Q: The target is a bacterial CYTH domain-containing protein, with this sequence: MGLEIERKFLVNHTLWQPSDNGILYRQGYIYTHNGNTVRVRIAGNKGYLTLKGKTKGSVRSEFEYEIPLDDAGEMLDTLCDRPLIEKIRFKQKIGELTWEIDNFLGENQGLTLAEVELKNENQKVILPSWVTEEVTHDRRYYNSNLAKNPYSKW

The starting nanobody, numbered sequentially along its chain, is: QVQLQESGGGLVQPGGSLTLSCAASGYTRNIYSYGWFRQAPGKENEGVAAIWTYNGKTTYADSVKGRFTISRDNAKDTVYLRMNSLKPEDTAIYYCASWKVDYAAATQKKYWGQGTQVTVSS

Here is the predicted structure of the unmutated complex.
Amino acid sequence: MGLEIERKFLVNHTLWQPSDNGILYRQGYIYTHNGNTVRVRIAGNKGYLTLKGKTKGSVRSEFEYEIPLDDAGEMLDTLCDRPLIEKIRFKQKIGELTWEIDNFLGENQGLTLAEVELKNENQKVILPSWVTEEVTHDRRYYNSNLAKNPYSKW
Amino acid sequence: QVQLQESGGGLVQPGGSLTLSCAASGYTRNIYSYGWFRQAPGKENEGVAAIWTYNGKTTYADSVKGRFTISRDNAKDTVYLRMNSLKPEDTAIYYCASWKVDYAAATQKKYWGQGTQVTVSS
């Protein structure tokens, strides 16, 4: 299924203690139009090409393909809008859900976001103590929008 | 490859003030955040305050908001924790930490200091 169901939250960086398993993500956008995106990403030593559709509620279409790392690097350097998004992503299992917590770098420093991917829109989520505010529907926090209007410029 | 040295701990009366310092040395390039943590006897390590190096933005634990202030001297790679209105519950070993991007390994590294004791007691 090519659907992504997510909820997104702000995180208090003091209260949340990152583990040692964080992975550097570098990503950029080739195309952003009417909520659709074409994204290139290097996560650690793996490259990805991701197409996402417009978000409706907590749901959007997602199609992701692993691509050769060297191709991802060249695409980031030559095909993506600048600046790139850089962040450290941590994964943390809480109950049955895997939380992804991003510490943003560079022009988006000061921002820590958590996302949880759901199997369906009605899945209950027990919020960890380090969550402050849900921002699922706030488009300023979309990575594609942070690439165009970084947190440092808000 | 990063060394953190805390100082400024000691014994203080309730209601008193104390300022902790953390000097960072070594390969401090790409540190993106510093934090203060504390561990009281029989308790888990808890975050107290953090500061981002790029823009100086800060976050605090609720238990210390309005009493503690984290700040940074960019020129000297030194981070401070000013503690006012100290309570017996603030008694702990205070640790400085830093988070650094390791671009070669595509990950982060976390460095800890040795800790400094703060005791709030009559």

A: All structures and outcomes here are computed predictions, not measurements, and real binding may differ.

Q: Is complex formation favoured or disfavoured by Y103->W with A106->P, both in the binder's CDR3?

A: Strongly disfavoured, the model predicts. Tryptophan touches more of the target but loses tyrosine's hydrogen bond to target E86. Proline, lacking a backbone NH, loses alanine's backbone hydrogen bond with target L24. Either loss could be responsible, and the starting sequence remains the working design.

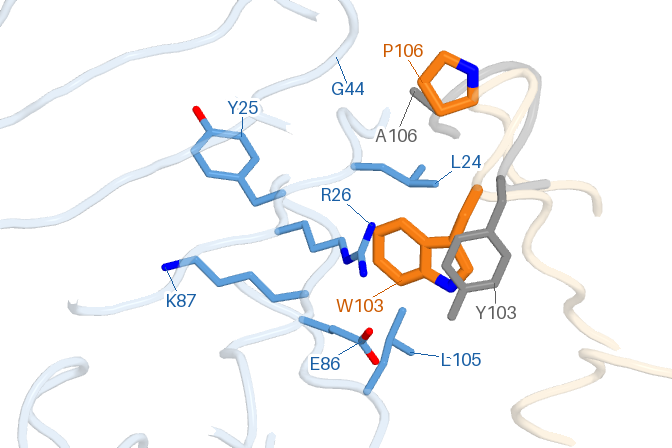
Y103->W and A106->P near target L24, G44 and E86, with old side chains gray, new ones orange and target residues blue. Only one of the repeated predictions is pictured each time, with dashes for its possible hydrogen bonds; the text follows the consensus of the predictions, so the two can differ.

Q: Does Y32->W, in CDR1, make the association less stable?

A: Yes, it is predicted to become much less stable. Tyrosine hydrogen-bonds to target N103 and lies against both N103 and L105. Tryptophan yields no reliable pose, so poor fit of its larger ring is only a guess.

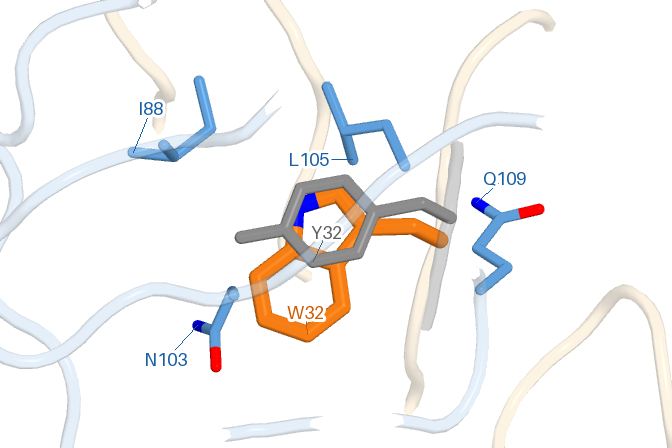
Y32->W beside target I88, N103 and L105.

Q: Summarise the binding consequence of Y32->R.

A: Greatly reduced predicted binding. Again the model cannot place the binder with confidence. Arginine can donate hydrogen bonds, but a flexible, charged chain may be a poor replacement for a ring next to the target's nonpolar L105.

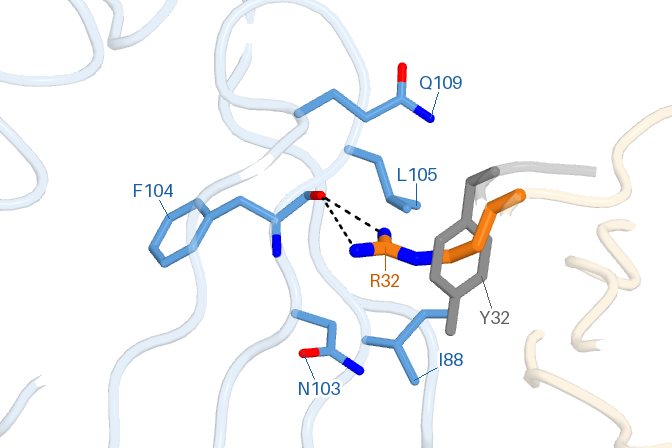
Y32->R beside target N103, F104 and L105.

Q: Does Y32->M, together with V101->S in CDR3, reduce the binder's hold?

A: Yes, the predicted hold falls sharply. Both original residues rest against target L105. Methionine lacks tyrosine's hydroxyl and serine offers less nonpolar surface than valine, but this candidate has no trustworthy pose and the two effects cannot be separated.

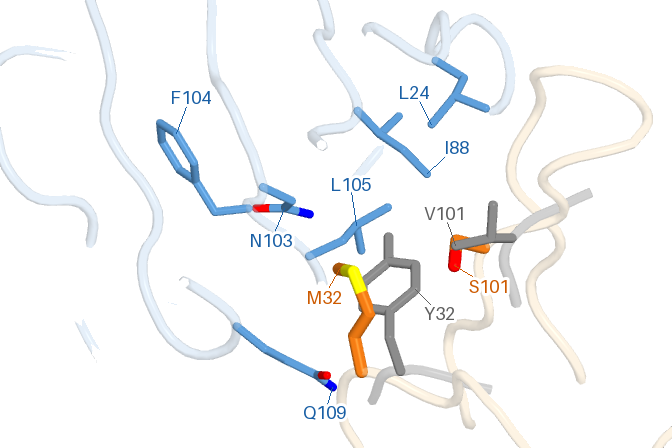
Y32->M and V101->S near target L24, N103 and L105.

Q: Do T59->V in CDR2 and A106->L make the binder stickier?

A: No, it is about equally sticky in the prediction. Valine gives up threonine's hydrogen bonds with target T14 and leans on target H13. Leucine keeps the backbone bond with target L24 and extends from G44 to N45. Gains may offset losses, and neither substitution is kept.

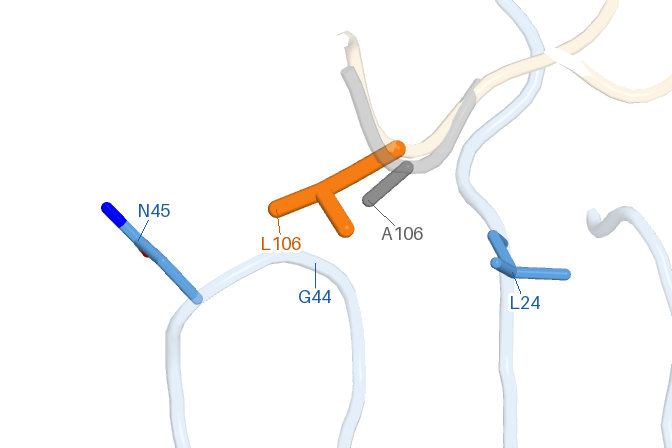
A106->L beside target L24, G44 and N45.

Q: If we swap in Y103->E, does the binder hold on any differently?

A: Yes, it is expected to lose hold. Glutamate only grazes target L24, which the ring covered, and the hydrogen bond to target E86 disappears. Placing one acidic side chain near another probably adds repulsion.

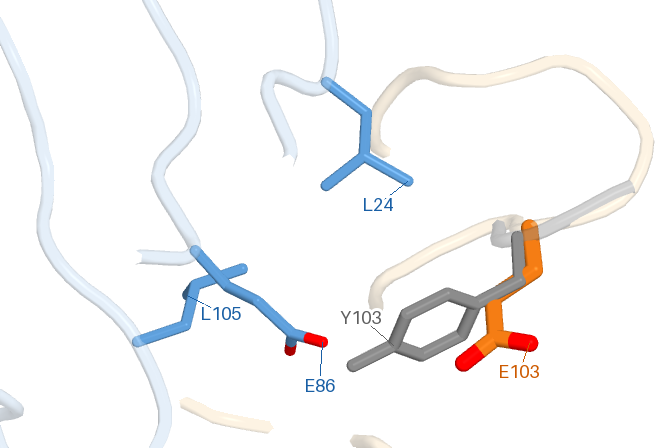
Y103->E beside target L24, E86 and L105.

Q: Is complex formation favoured or disfavoured by Y32->L?

A: Heavily disfavoured in the model. Leucine still meets target L105 but neither touches nor hydrogen-bonds to target N103. Taken with the other replacements here, this suggests that the site needs tyrosine's particular combination of ring shape and hydroxyl.

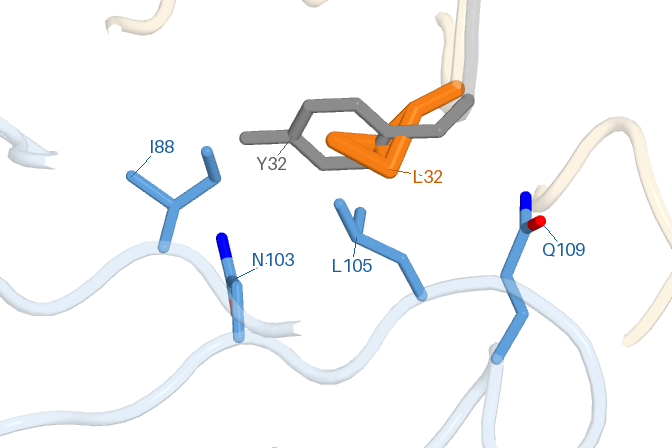
Y32->L beside target I88, N103 and L105.

Q: Does T53->S, in CDR2, make the association less stable?

A: No, predicted stability is about the same. Both residues merely brush target Q109, so threonine's methyl group seems to contribute little. The working design keeps threonine.

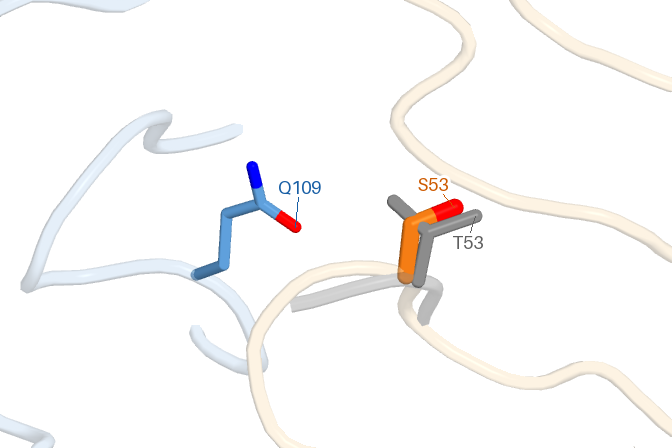
T53->S beside target Q109.

Q: Summarise the binding consequence of W52->V, also in CDR2.

A: Reduced binding is predicted. Tryptophan spans target H13, N103, Q109 and G110, whereas valine reaches only G110. Binder S33 and Y54 also lose their hydrogen bonds to the target, suggesting that a broad ring helps seat its neighbours.

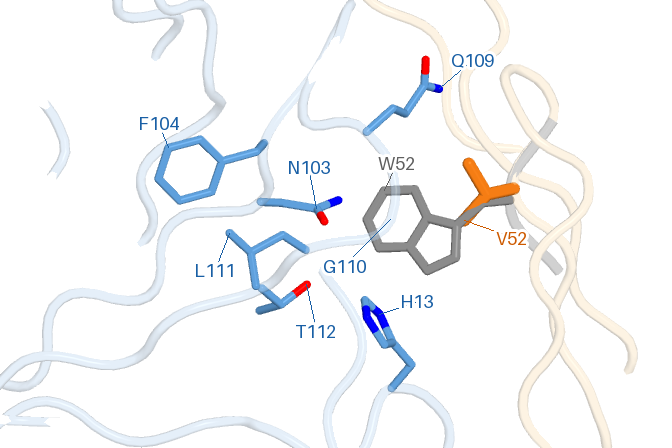
W52->V among target H13, N103, Q109 and G110.

Q: Does T59->Y reduce the binder's hold?

A: Yes, the modelled hold is reduced. Tyrosine lies against target H13 and bonds to the backbone of target G110, but threonine's hydrogen bonds with T14 are gone. The valine-containing candidate lost those too without an overall penalty, so the ring's bulk may be part of the problem.

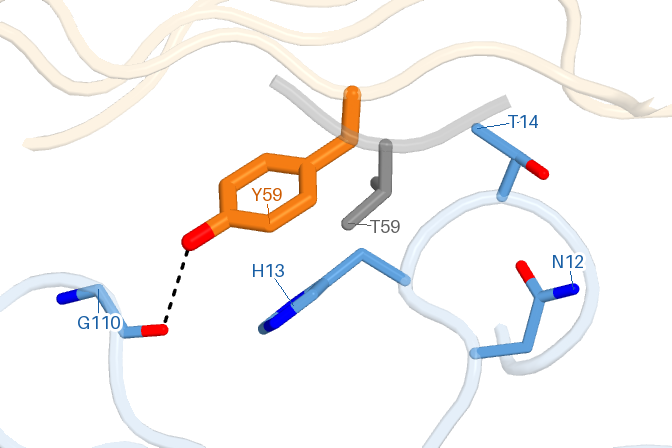
T59->Y near target H13, T14 and G110.

Q: Do T107->D and Q108->Y, in CDR3, make the binder stickier?

A: No, it is predicted to be far less sticky. Threonine hydrogen-bonds to the backbone of target G22, and glutamine rests on target I88 and F90. The changed pair gives no dependable pose, so this candidate cannot show whether the added charge or the added bulk is responsible.

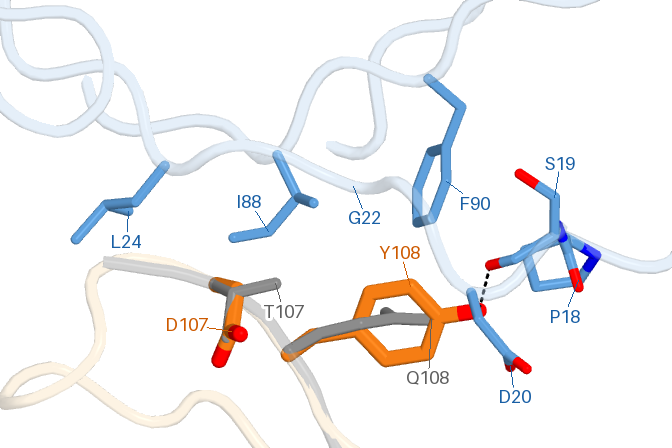
T107->D and Q108->Y near target G22, I88 and F90.

Q: If we swap in Y54->A, in CDR2, does the binder hold on any differently?

A: Yes, it is predicted to hold on better. Tyrosine lies along the target loop at G106, E107 and Q109. Alanine keeps only the contact and backbone hydrogen bond with Q109. Lost contacts do not explain a gain, though a smaller residue may let the loops settle together more easily. This becomes the working design.

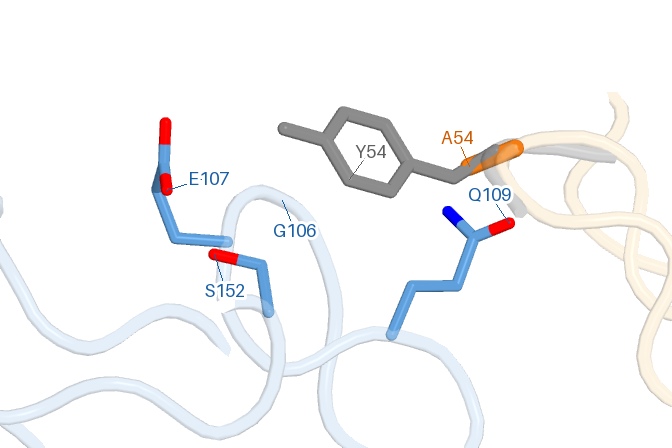
Y54->A beside target G106, E107 and Q109.

Q: Is complex formation favoured or disfavoured by A106->S?

A: Neither; predicted formation is essentially unaffected. Serine preserves the backbone bond with target L24 and the contact with G44, and its hydroxyl finds no partner. The backbone appears to matter more than the side chain here, and alanine stays.

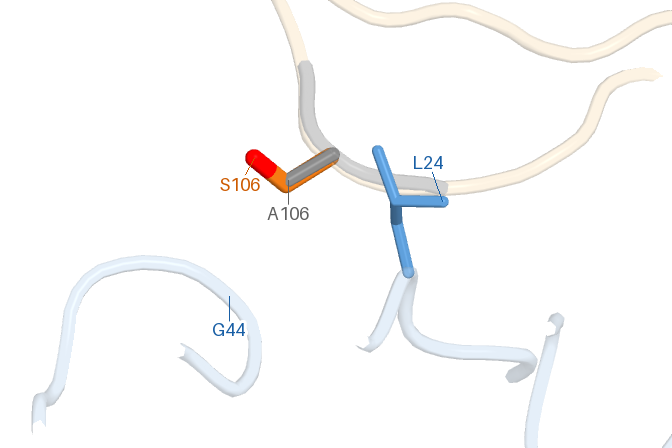
A106->S beside target L24 and G44.

Q: Does W52->F make the association less stable?

A: No, the computed association becomes more stable. Phenylalanine retains target H13, Q109 and G110, giving up only N103. Unlike valine, it is evidently broad enough to bridge these residues, although the contacts do not show why it surpasses tryptophan. It joins A54 in the working design.

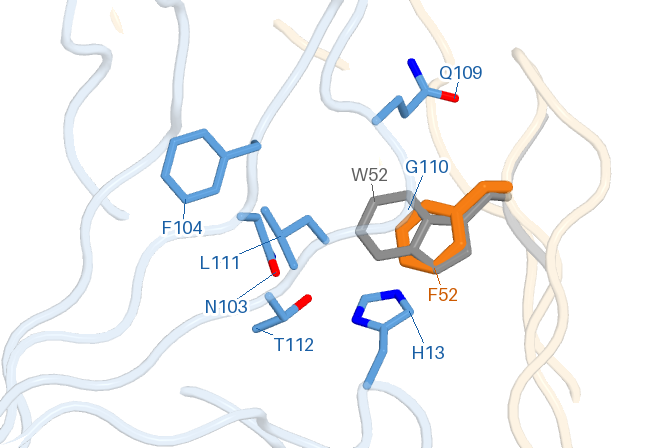
W52->F among target H13, N103, Q109 and G110.

Q: Summarise the binding consequence of Q108->Y alone.

A: Sharply reduced binding, as modelled. In the working design, glutamine touches target N21, I88 and F90, and its backbone hydrogen-bonds with that of N21. Tyrosine keeps I88 and F90 but trades N21 for S19, D20 and G22. Losing the backbone pairing may outweigh those new contacts, and this substitution could account for the earlier result with T107->D.

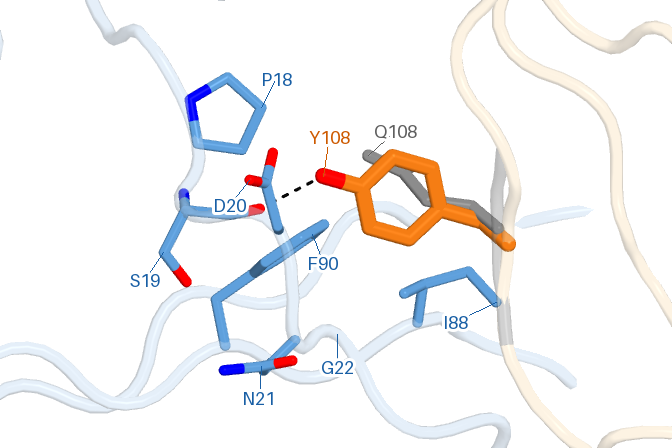
Q108->Y near target S19, N21, I88 and F90.

Q: Does T59->S with Y103->P reduce the binder's hold?

A: Yes, the expected hold drops steeply. Despite its hydroxyl, serine loses the hydrogen bonds with target T14 and only skims that region. Proline hardly reaches target L24 and cannot bond to E86. Separate patches lose contact together, so neither substitution can take the blame alone.

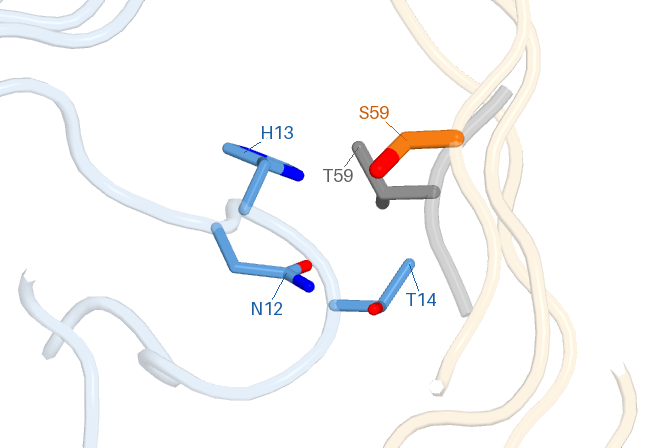
T59->S beside target N12, H13 and T14.

Q: Do S33->I in CDR1 and F52->W make the binder stickier?

A: Yes, stickier in the prediction. Isoleucine replaces serine's hydrogen bond to target H13 with nonpolar contact against that residue, while tryptophan covers H13, Q109 and G110 as phenylalanine did. Binder N45, in the framework, gains a backbone hydrogen bond to target Q17.

Both substitutions are kept. This candidate differs from the earlier Y54->A working design only by S33->I and surpasses it, so isoleucine helps when tryptophan is present. Which ring best accompanies isoleucine is untested.

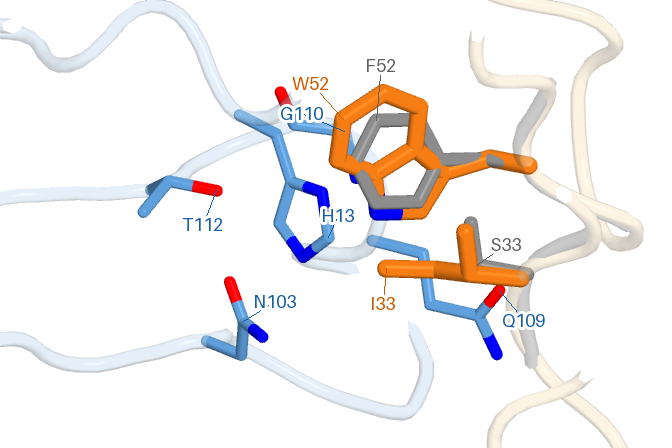
S33->I and F52->W near target H13, Q109 and G110.

Q: Which design is best overall?

A: That last candidate, whose net substitutions are S33->I and Y54->A. It has a confidently modelled interface and far better predicted binding than the start. Its sequence is: QVQLQESGGGLVQPGGSLTLSCAASGYTRNIYIYGWFRQAPGKENEGVAAIWTANGKTTYADSVKGRFTISRDNAKDTVYLRMNSLKPEDTAIYYCASWKVDYAAATQKKYWGQGTQVTVSS

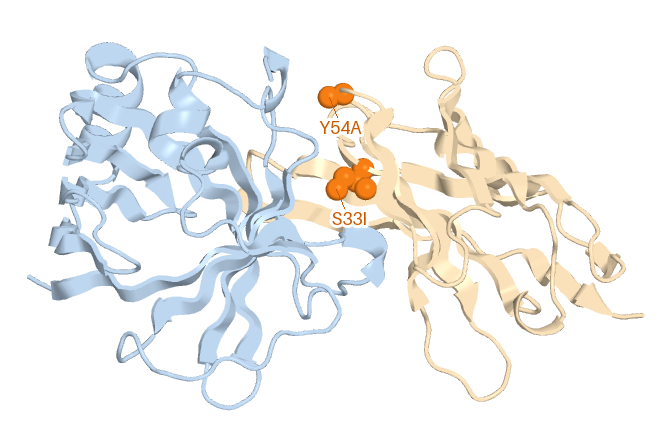
The whole final complex, with the target pale blue, the binder pale orange and the side chains that differ from the start as orange spheres.

Q: What does this target want from a binder?

A: The predictions favour tyrosine at binder position 32, hydrogen-bonding to target N103 while covering L105, and another at 103, covering target L24 while bonding to E86. They favour glutamine at 108, lying on target I88 and F90 with its backbone paired to N21.

Around target H13 and the Q109–G110 loop, they favour an aromatic ring at binder position 52, nonpolar isoleucine at 33 and a small residue at 54. Threonine suits 59, opposite target T14, though valine is tolerated alongside A106->L. Position 106 accepts different side chains and seems mainly to need a backbone able to bond with target L24.

The predictions argue against replacing Y32, putting an acid at 103, shrinking 52 to valine, or placing tyrosine at 59 or 108. Proline at 103 or 106 is also suspect, though each appears only alongside another substitution.